Mutating a minibinder against a plant helical-domain protein

The target is a bifunctional inhibitor/plant lipid transfer protein/seed storage helical domain-containing protein from Mesangiospermae.

Target sequence: MSKVDAGLNARQCKEERRLSVGACSSVLHGNPTPQCCYRIRVAHVECVCPVITPQLVAFIDVPRLIRIVQGCGRRVPRHFKCGSITTP

Starting binder, the first reference: MEEVVKAYKNLLKAFKADPAGFSDAQYRELKGLIKALAAISKAYGKDKKTRRLIKEFLRSWEELVTLMLDHAEEERLRRAGILSGGKAAN

In silico complex, binder last:
């Protein structure tokens, strides 16, 4: 990355999402790996939330996703809207 | 499990061909395949052949989800009138 990084641009968000999807594929059938949890802890909501469409939410087990995120050590605020997901 | 992997690869091919045309039925099929993966992994996850097929599924899932997220970003930027190649102006 260059020295100019006051926030994440679109290319940086795309790479972060790619790394997160790759690291967290195990959650489809098991527990997150340590690398997955790292990606969850450092993920930028401004990179993730805008791309969470209703179509994508249709195949996401939202309650399970929240448990995984909390179990990896990331706080999930109540009533937080992230795209088409709103946390209870 | 081979049929689940094949069906998923067909969905990946369909999404690549026409992302905007990916139907509600295809999203429902995807959900069913993910549920089938989880069930097969629970029942047969120690079997060596099954583990290899799960890895193949996960690689294809990584590609499809990455493409879906990229498409969602592209549509958001286009709707906002700021899409210009690979980098938005605003």
């Amino acid at each position: 990355m260059s020295k100019v990084d006051a926030g994440l641009n679109a290319r940086q968000c795309k790479e972060e999402r790619r790394l997160s999807v790759g690291a967290c594929s195990s959650v489809l059938h098991g527990n997150p790996t340590p690398q997955c949890c790292y990606r969850i802890r450092v993920a930028h909501v401004e990179c993730v939330c805008p791309v969470i469409t209703p179509q994508l939410v249709a195949f996401i087990d939202v309650p399970r996703l929240i448990r995984i995120v909390q179990g990896c050590g990331r706080r999930v605020p109540r009533h937080f809207k992230c795209g088409s997901i709103t946390t209870p | 499990m081979e049929e689940v992997v094949k069906a998923y690869k067909n969905l990946l091919k369909a999404f690549k061909a026409d992302p905007a045309g990916f139907s509600d039925a295809q999203y429902r099929e995807l959900k069913g395949l993910i549920k089938a993966l989880a069930a097969i992994s629970k029942a047969y996850g120690k079997d060596k052949k099954t583990r290899r097929l799960i890895k193949e599924f996960l690689r294809s899932w990584e590609e499809l989800v990455t493409l879906m997220l990229d498409h969602a970003e592209e549509e958001r930027l286009r709707r906002a009138g700021i899409l210009s190649g690979g980098k938005a102006a605003n």

Every structure and effect described here is a computed prediction, and none rests on a binding measurement.

1. What does p.Ile54Val do in the binder's third helix? Result: Predicted affinity is essentially unchanged. Ile54 rests against the target's His29, and valine, shorter by one carbon, still reaches it. The extra carbon appears dispensable. The reference stays as it is.

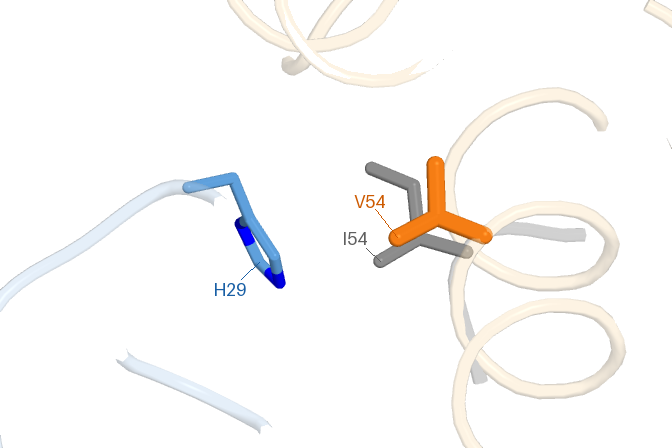
The p.Ile54Val site beside target His29, with the old side chain gray, the new one orange and target residues blue. Dashes in these pictures mark polar contacts in a single prediction; only those that persist from model to model count as bonds in the text.

2. How does the binder respond to p.Glu62Gly, also in helix 3? Result: There is little change in predicted affinity. Glu62 lies against target Val21, Gly22 and Ser25 and hydrogen bonds to Ser25, whereas glycine only grazes Val21. These contacts seem to add little on balance, perhaps because a glutamate gives up favorable interactions with water to make them. The mutation is not kept.

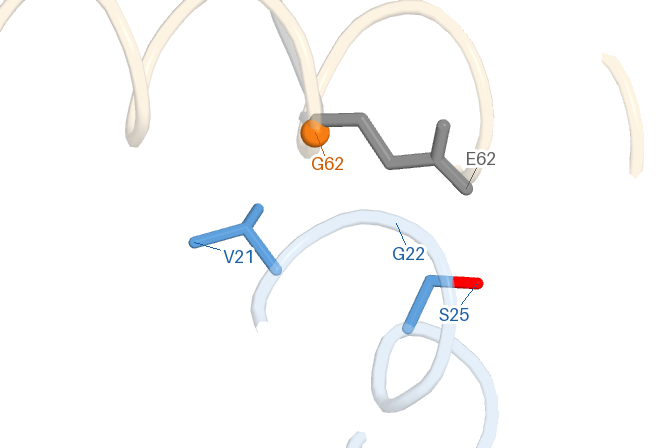
The p.Glu62Gly site with target Val21, Gly22 and Ser25.

3. What follows from p.Lys31Leu in helix 2? Result: Predicted affinity stays about level. Both side chains sit against the target's Phe59. Lysine's hydrocarbon stem can cover an aromatic ring much as leucine does, which may explain the tie. The reference keeps Lys31.

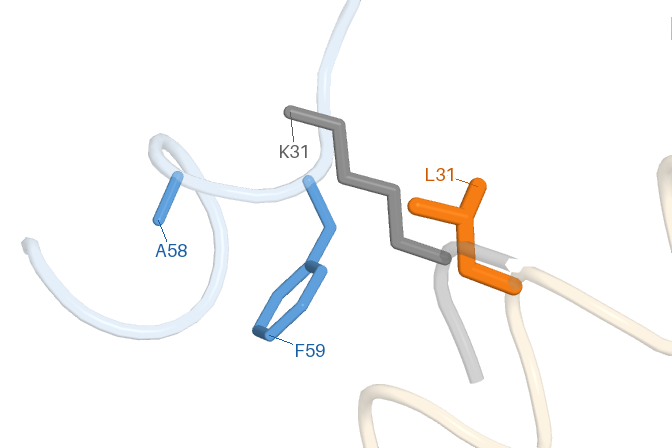
The p.Lys31Leu site with target Ala58 and Phe59.

4. What is the effect of p.Ser41Met in helix 2? Result: The mutant matches the reference in predicted affinity. Ser41 touches the target's His29 and hydrogen bonds to it. Methionine gives up that bond but contacts both His29 and target Leu28, and binder Phe57 also meets Leu28. Added nonpolar contact may offset the lost polar one. Ser41 stays.

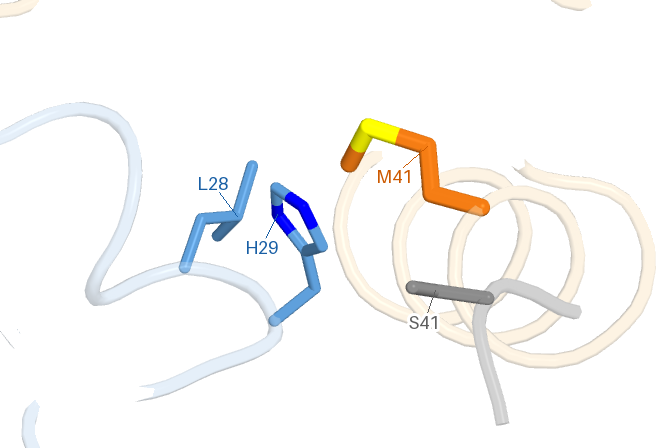
The p.Ser41Met site with target Leu28 and His29.

5. How does p.Ile54Thr compare with the reference? Result: Predicted affinity hardly moves. The smaller, more polar threonine has no lasting contact with the target, so the isoleucine's contact with His29 is gone. Meanwhile binder Ala38 and Phe57 settle against target Leu28. Either they compensate or the lost contact is worth little. Ile54 is retained.

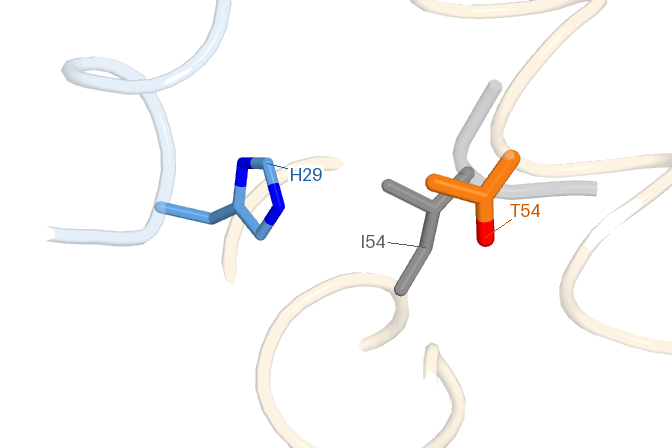
The p.Ile54Thr site with target His29.

6. What happens with p.Lys87Ser, near the binder's C-terminus? Result: No appreciable change in affinity is predicted. Neither lysine nor serine engages the target steadily, so removing this positive charge has no evident bearing on the interface. The mutation is set aside.

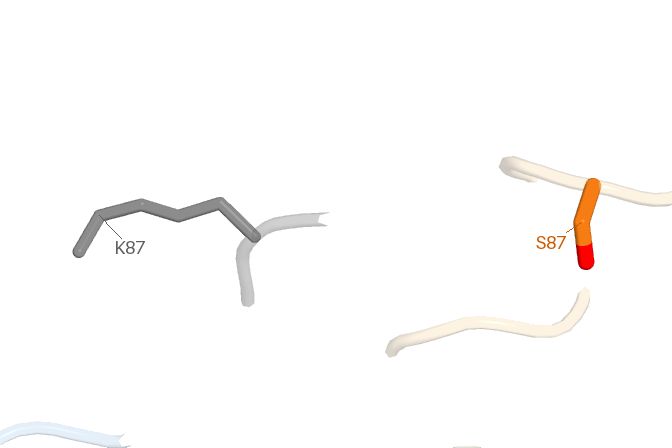
The p.Lys87Ser site, with the old binder laid onto the new pose and no target residue near enough to draw.

7. What does p.Ala38His do in helix 2? Result: Predicted affinity is much the same. Ala38 only brushes the target's Leu28 and His29, and histidine does no more despite its size. The ring apparently finds room without finding a useful partner. The reference is unchanged.

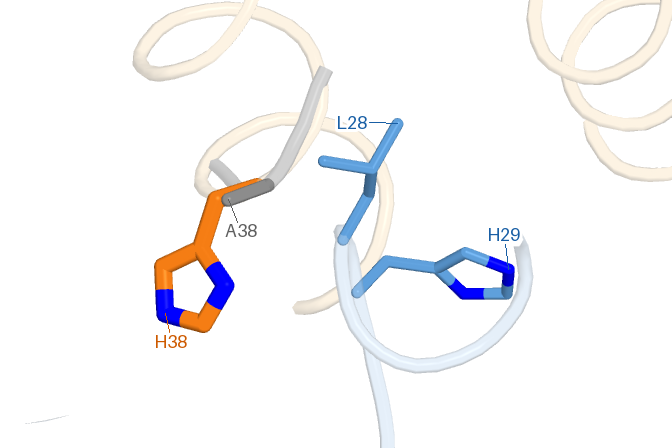
The p.Ala38His site with target Leu28 and His29.

8. And what about p.Ala38Met at the same position? Result: Predicted affinity again holds steady. The flexible, nonpolar methionine makes real contact with target Leu28, which alanine only skims, and binder Phe57 touches Leu28 too. More contact evidently need not improve a design, and position 38 looks permissive. Ala38 stays.

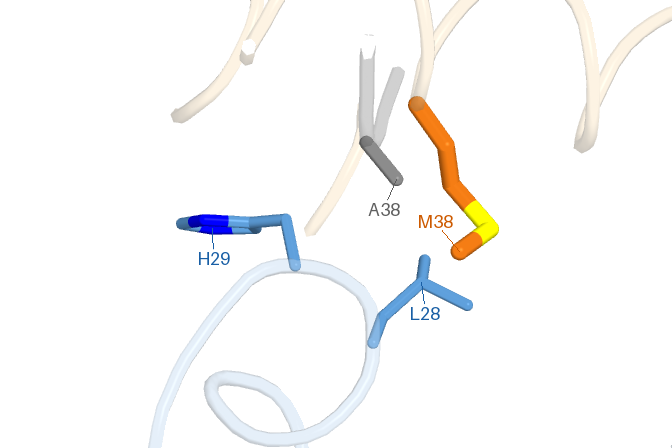
The p.Ala38Met site with target Leu28 and His29.

9. How do p.Leu37Ile in helix 2 and p.Lys87His near the C-terminus act together? Result: The pair leaves predicted affinity about where it was. Leu37 leans on the target's Leu28, but isoleucine, which branches closer to the backbone, does not hold that contact. Position 87 has no steady target partner before or after. The Leu37 contact seems expendable, although the mutations are not tested separately. Neither is kept.

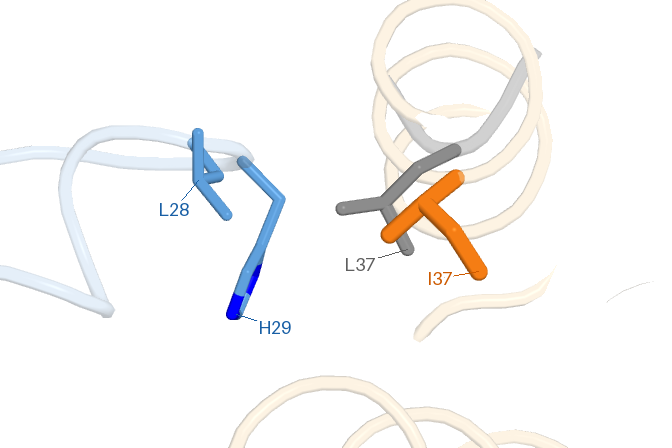
The p.Leu37Ile site with target Leu28 and His29.

10. What comes of combining p.Leu69Glu and p.Glu73Met in helix 3? Result: Predicted affinity is far lower. In the reference, Leu69 and Glu73 both lie against target Arg17 and Val51. The mutant cannot be placed on the target with confidence, so its contacts are unknown. A charge at 69 may be poorly suited to the nonpolar Val51, and methionine at 73 removes a negative charge near Arg17, but the loss cannot be assigned to either mutation alone. Both are dropped.

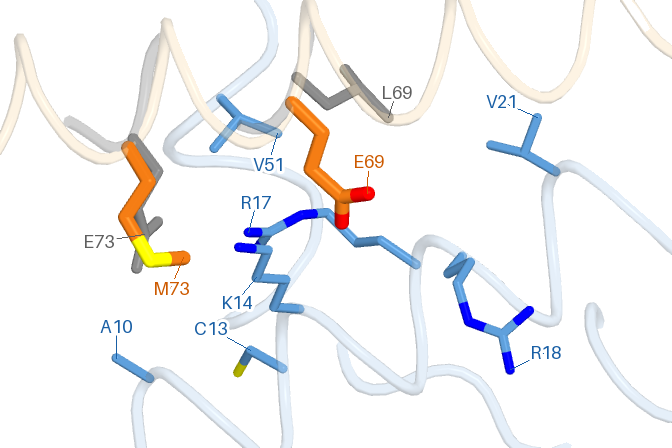
The p.Leu69Glu and p.Glu73Met mutant laid onto the reference pose, with target residues including Lys14, Arg17, Arg18, Val21 and Val51.

11. What does p.Ser60Thr do in helix 3? Result: Predicted affinity is higher. Neither residue is in steady contact with the target. Elsewhere, binder Leu30 and Ile34 come away from target Phe59, and binder Glu62 loses its hydrogen bond to target Ser25. These contacts do not explain the gain, though threonine's extra methyl group might alter how the binder's helices sit together. This mutant becomes the reference.

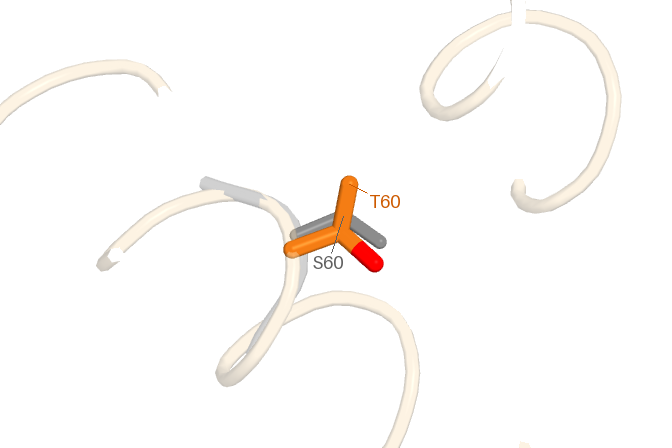
The p.Ser60Thr site, with no target residue near enough to draw.

12. How does p.Leu58Lys, in helix 3, fare on the Thr60 background? Result: It lowers predicted affinity. Leu58 fits against target Ser25, Leu28 and His29. Lysine keeps Ser25 and His29 and even hydrogen bonds to His29, but it leaves Leu28, which binder Phe57 now touches. The likely lesson is that a new hydrogen bond does not repay replacing a well-fitted nonpolar side chain with a charged one. Leu58 stays.

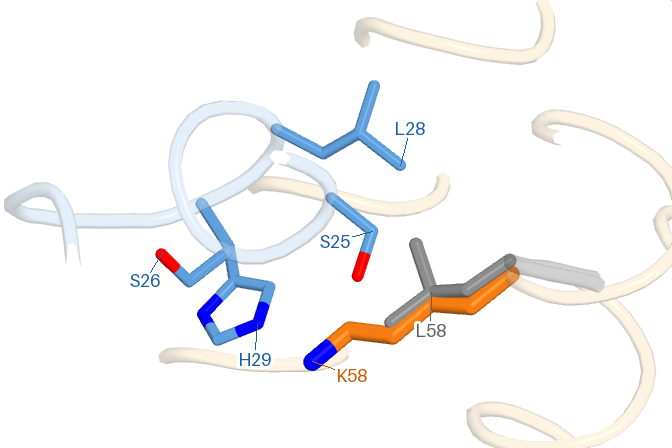
The p.Leu58Lys site with target Ser25, Ser26, Leu28 and His29.

13. What is the effect of p.Trp61Ile, one turn further along? Result: Predicted affinity is lower than the reference's. The broad tryptophan ring spans target Val21, Ser25 and Leu28, while isoleucine reaches only Leu28. Binder Leu37 also loses Leu28, although Leu30 and Ile34 return to target Phe59. Being nonpolar seems insufficient here, and the side chain probably needs the area to cover this face of the target helix. Trp61 is retained.

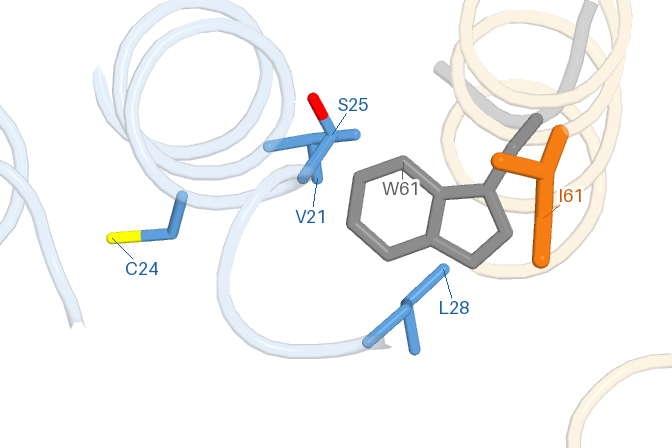
The p.Trp61Ile site with target Val21, Cys24, Ser25 and Leu28.

14. What happens with p.Leu69Ile on its own? Result: The mutant has lower predicted affinity. Isoleucine contacts target Arg17 and Val51 just as leucine does, but other parts of the interface shift. Binder Trp61 leaves target Val21 and Ser25 for Phe59, and binder Thr66 loses target Arg18. Binder Leu30 regains Phe59, and Glu62 recovers its hydrogen bond to Ser25. Leucine's particular shape may help seat helix 3, a reading that also fits mutant 10. Leu69 stays.

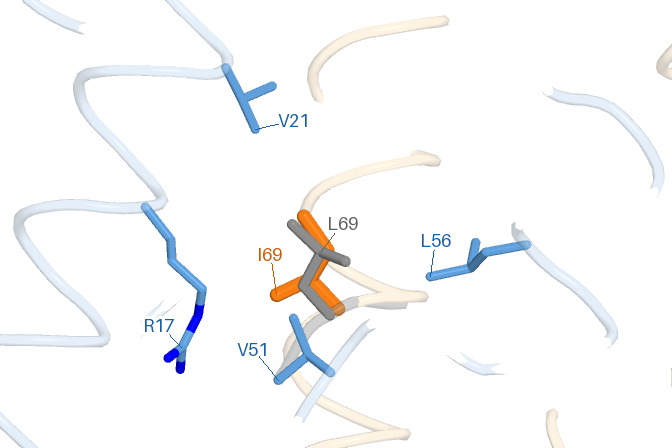
The p.Leu69Ile site with target Arg17, Val21, Val51 and Leu56.

15. How do p.Ile34Gln in helix 2 and p.Leu83Ala late in helix 3 act together? Result: Predicted affinity is much higher. In the reference, Ile34 touches target Leu28. Glutamine keeps that contact, reaches target Phe59 and hydrogen bonds to its backbone. Position 83 has no steady target contact in either form. Binder Leu30 also picks up Phe59 and Phe57 picks up Leu28, while Glu62 trades contact with target Val21 for its hydrogen bond to Ser25. Glutamine is a plausible source of the gain, since its stem can pack while its amide pairs with the backbone, but neither mutation is tested alone. Both enter the reference.

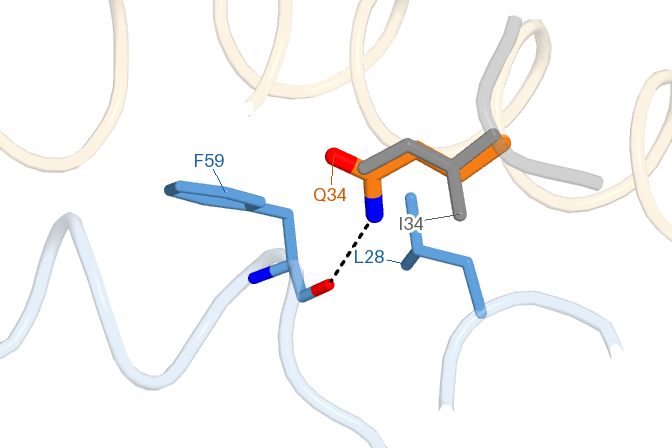
The p.Ile34Gln site with target Leu28 and Phe59.

16. What does p.Ile54Arg do to this new reference? Result: A far lower affinity is predicted. Arginine still touches the target's His29, but binder Ser41 loses its hydrogen bond to that residue. Binder Glu62 loses both its packing and its hydrogen bond with target Ser25, and meets Val21 instead. Since valine and threonine are tolerated at 54 in the starting design, the trouble is probably arginine's length or charge disturbing its neighbors rather than the absence of isoleucine. The mutation is discarded.

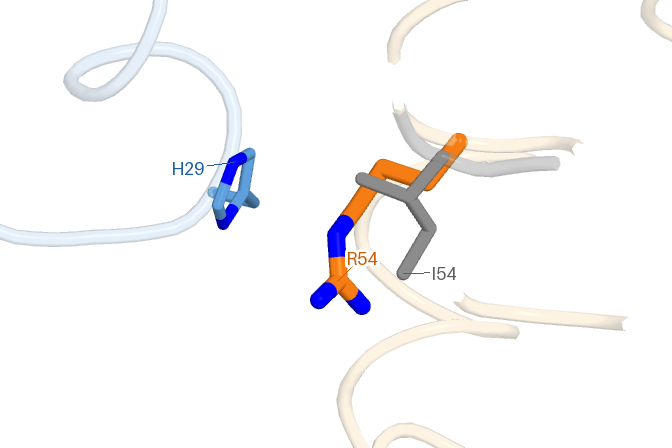
The p.Ile54Arg site with target His29.

17. How does p.Lys55Arg, at the next position, compare? Result: Predicted affinity is effectively unchanged. The positive charge is conserved, and neither side chain makes lasting contact with the target. Adjacent positions on a helix point in different directions, which may be why arginine is harmless at 55 and costly at 54. Lys55 stays.

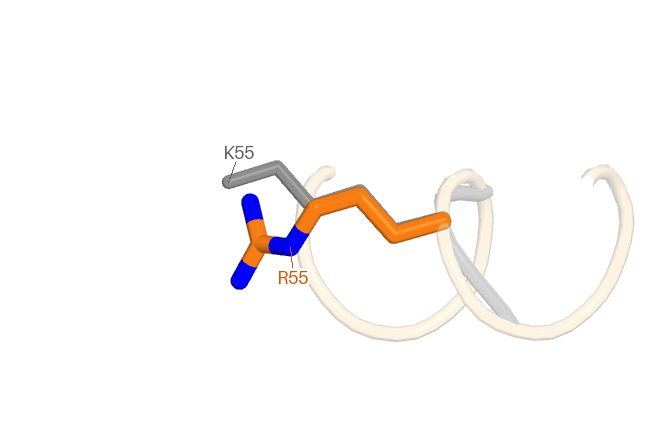
The p.Lys55Arg site, with no target residue near enough to draw.

18. What follows from p.Tyr8Met in helix 1? Result: The mutation raises predicted affinity. Neither the aromatic tyrosine nor the slimmer methionine holds a contact with the target. Binder Glu62 regains target Val21 and binder Phe57 leaves target Leu28, shifts that offer no clear explanation. An indirect effect on the binder's own fold is possible. This mutant becomes the reference.

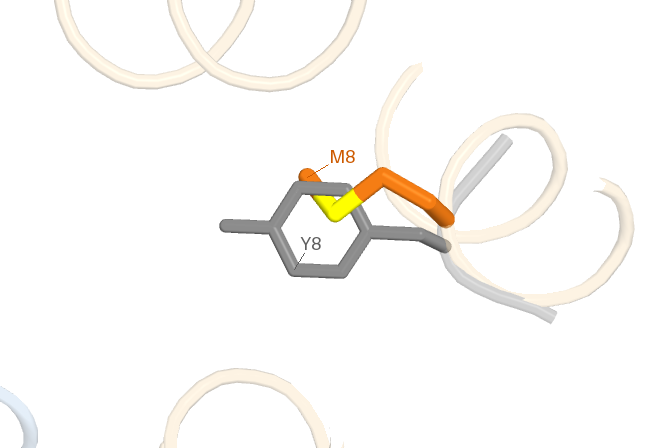
The p.Tyr8Met site, with no target residue near enough to draw.

The best design overall carries p.Tyr8Met, p.Ile34Gln, p.Ser60Thr and p.Leu83Ala. Its predicted affinity is far higher than that of the starting binder, and its interface is modelled with confidence.

Final sequence: MEEVVKAMKNLLKAFKADPAGFSDAQYRELKGLQKALAAISKAYGKDKKTRRLIKEFLRTWEELVTLMLDHAEEERLRRAGIASGGKAAN

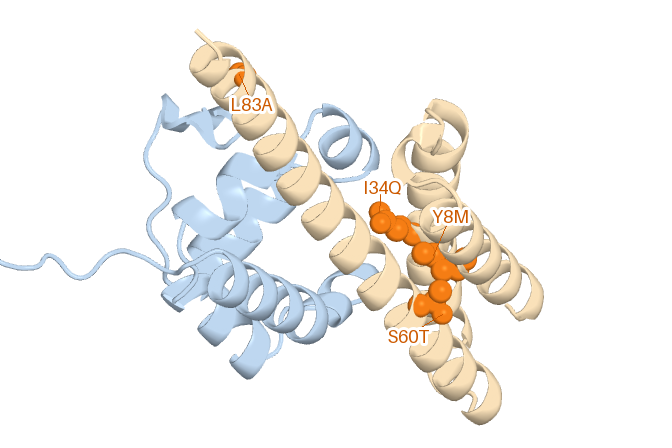
The final complex, with the target pale blue, the binder pale orange and the side chains that differ from the start as orange spheres.

What does this target want from a binder? The predictions favor a nonpolar core along binder helix 3. That means leucine at 58 against target Ser25, Leu28 and His29, a broad ring such as tryptophan at 61 across Val21, Ser25 and Leu28, and leucine at 69 against Arg17, Val51 and Leu56. Binder Asp70 forms a salt bridge with target Arg17, though it is never varied.

On helix 2, binder Tyr27, Leu30 and Lys31 cover target Phe59, and the favored design has Gln34 bonding to that residue's backbone, introduced together with Ala83. Thr60 and Met8 are also favored despite making no steady target contact. Positions 31, 37, 38, 41, 55, 62 and 87 accept the replacements tried without benefit, and 54 accepts compact, uncharged side chains. The predictions argue against arginine at 54, lysine at 58, shrinking Trp61 to isoleucine, and replacing Leu69, whether with isoleucine or with glutamate alongside Met73.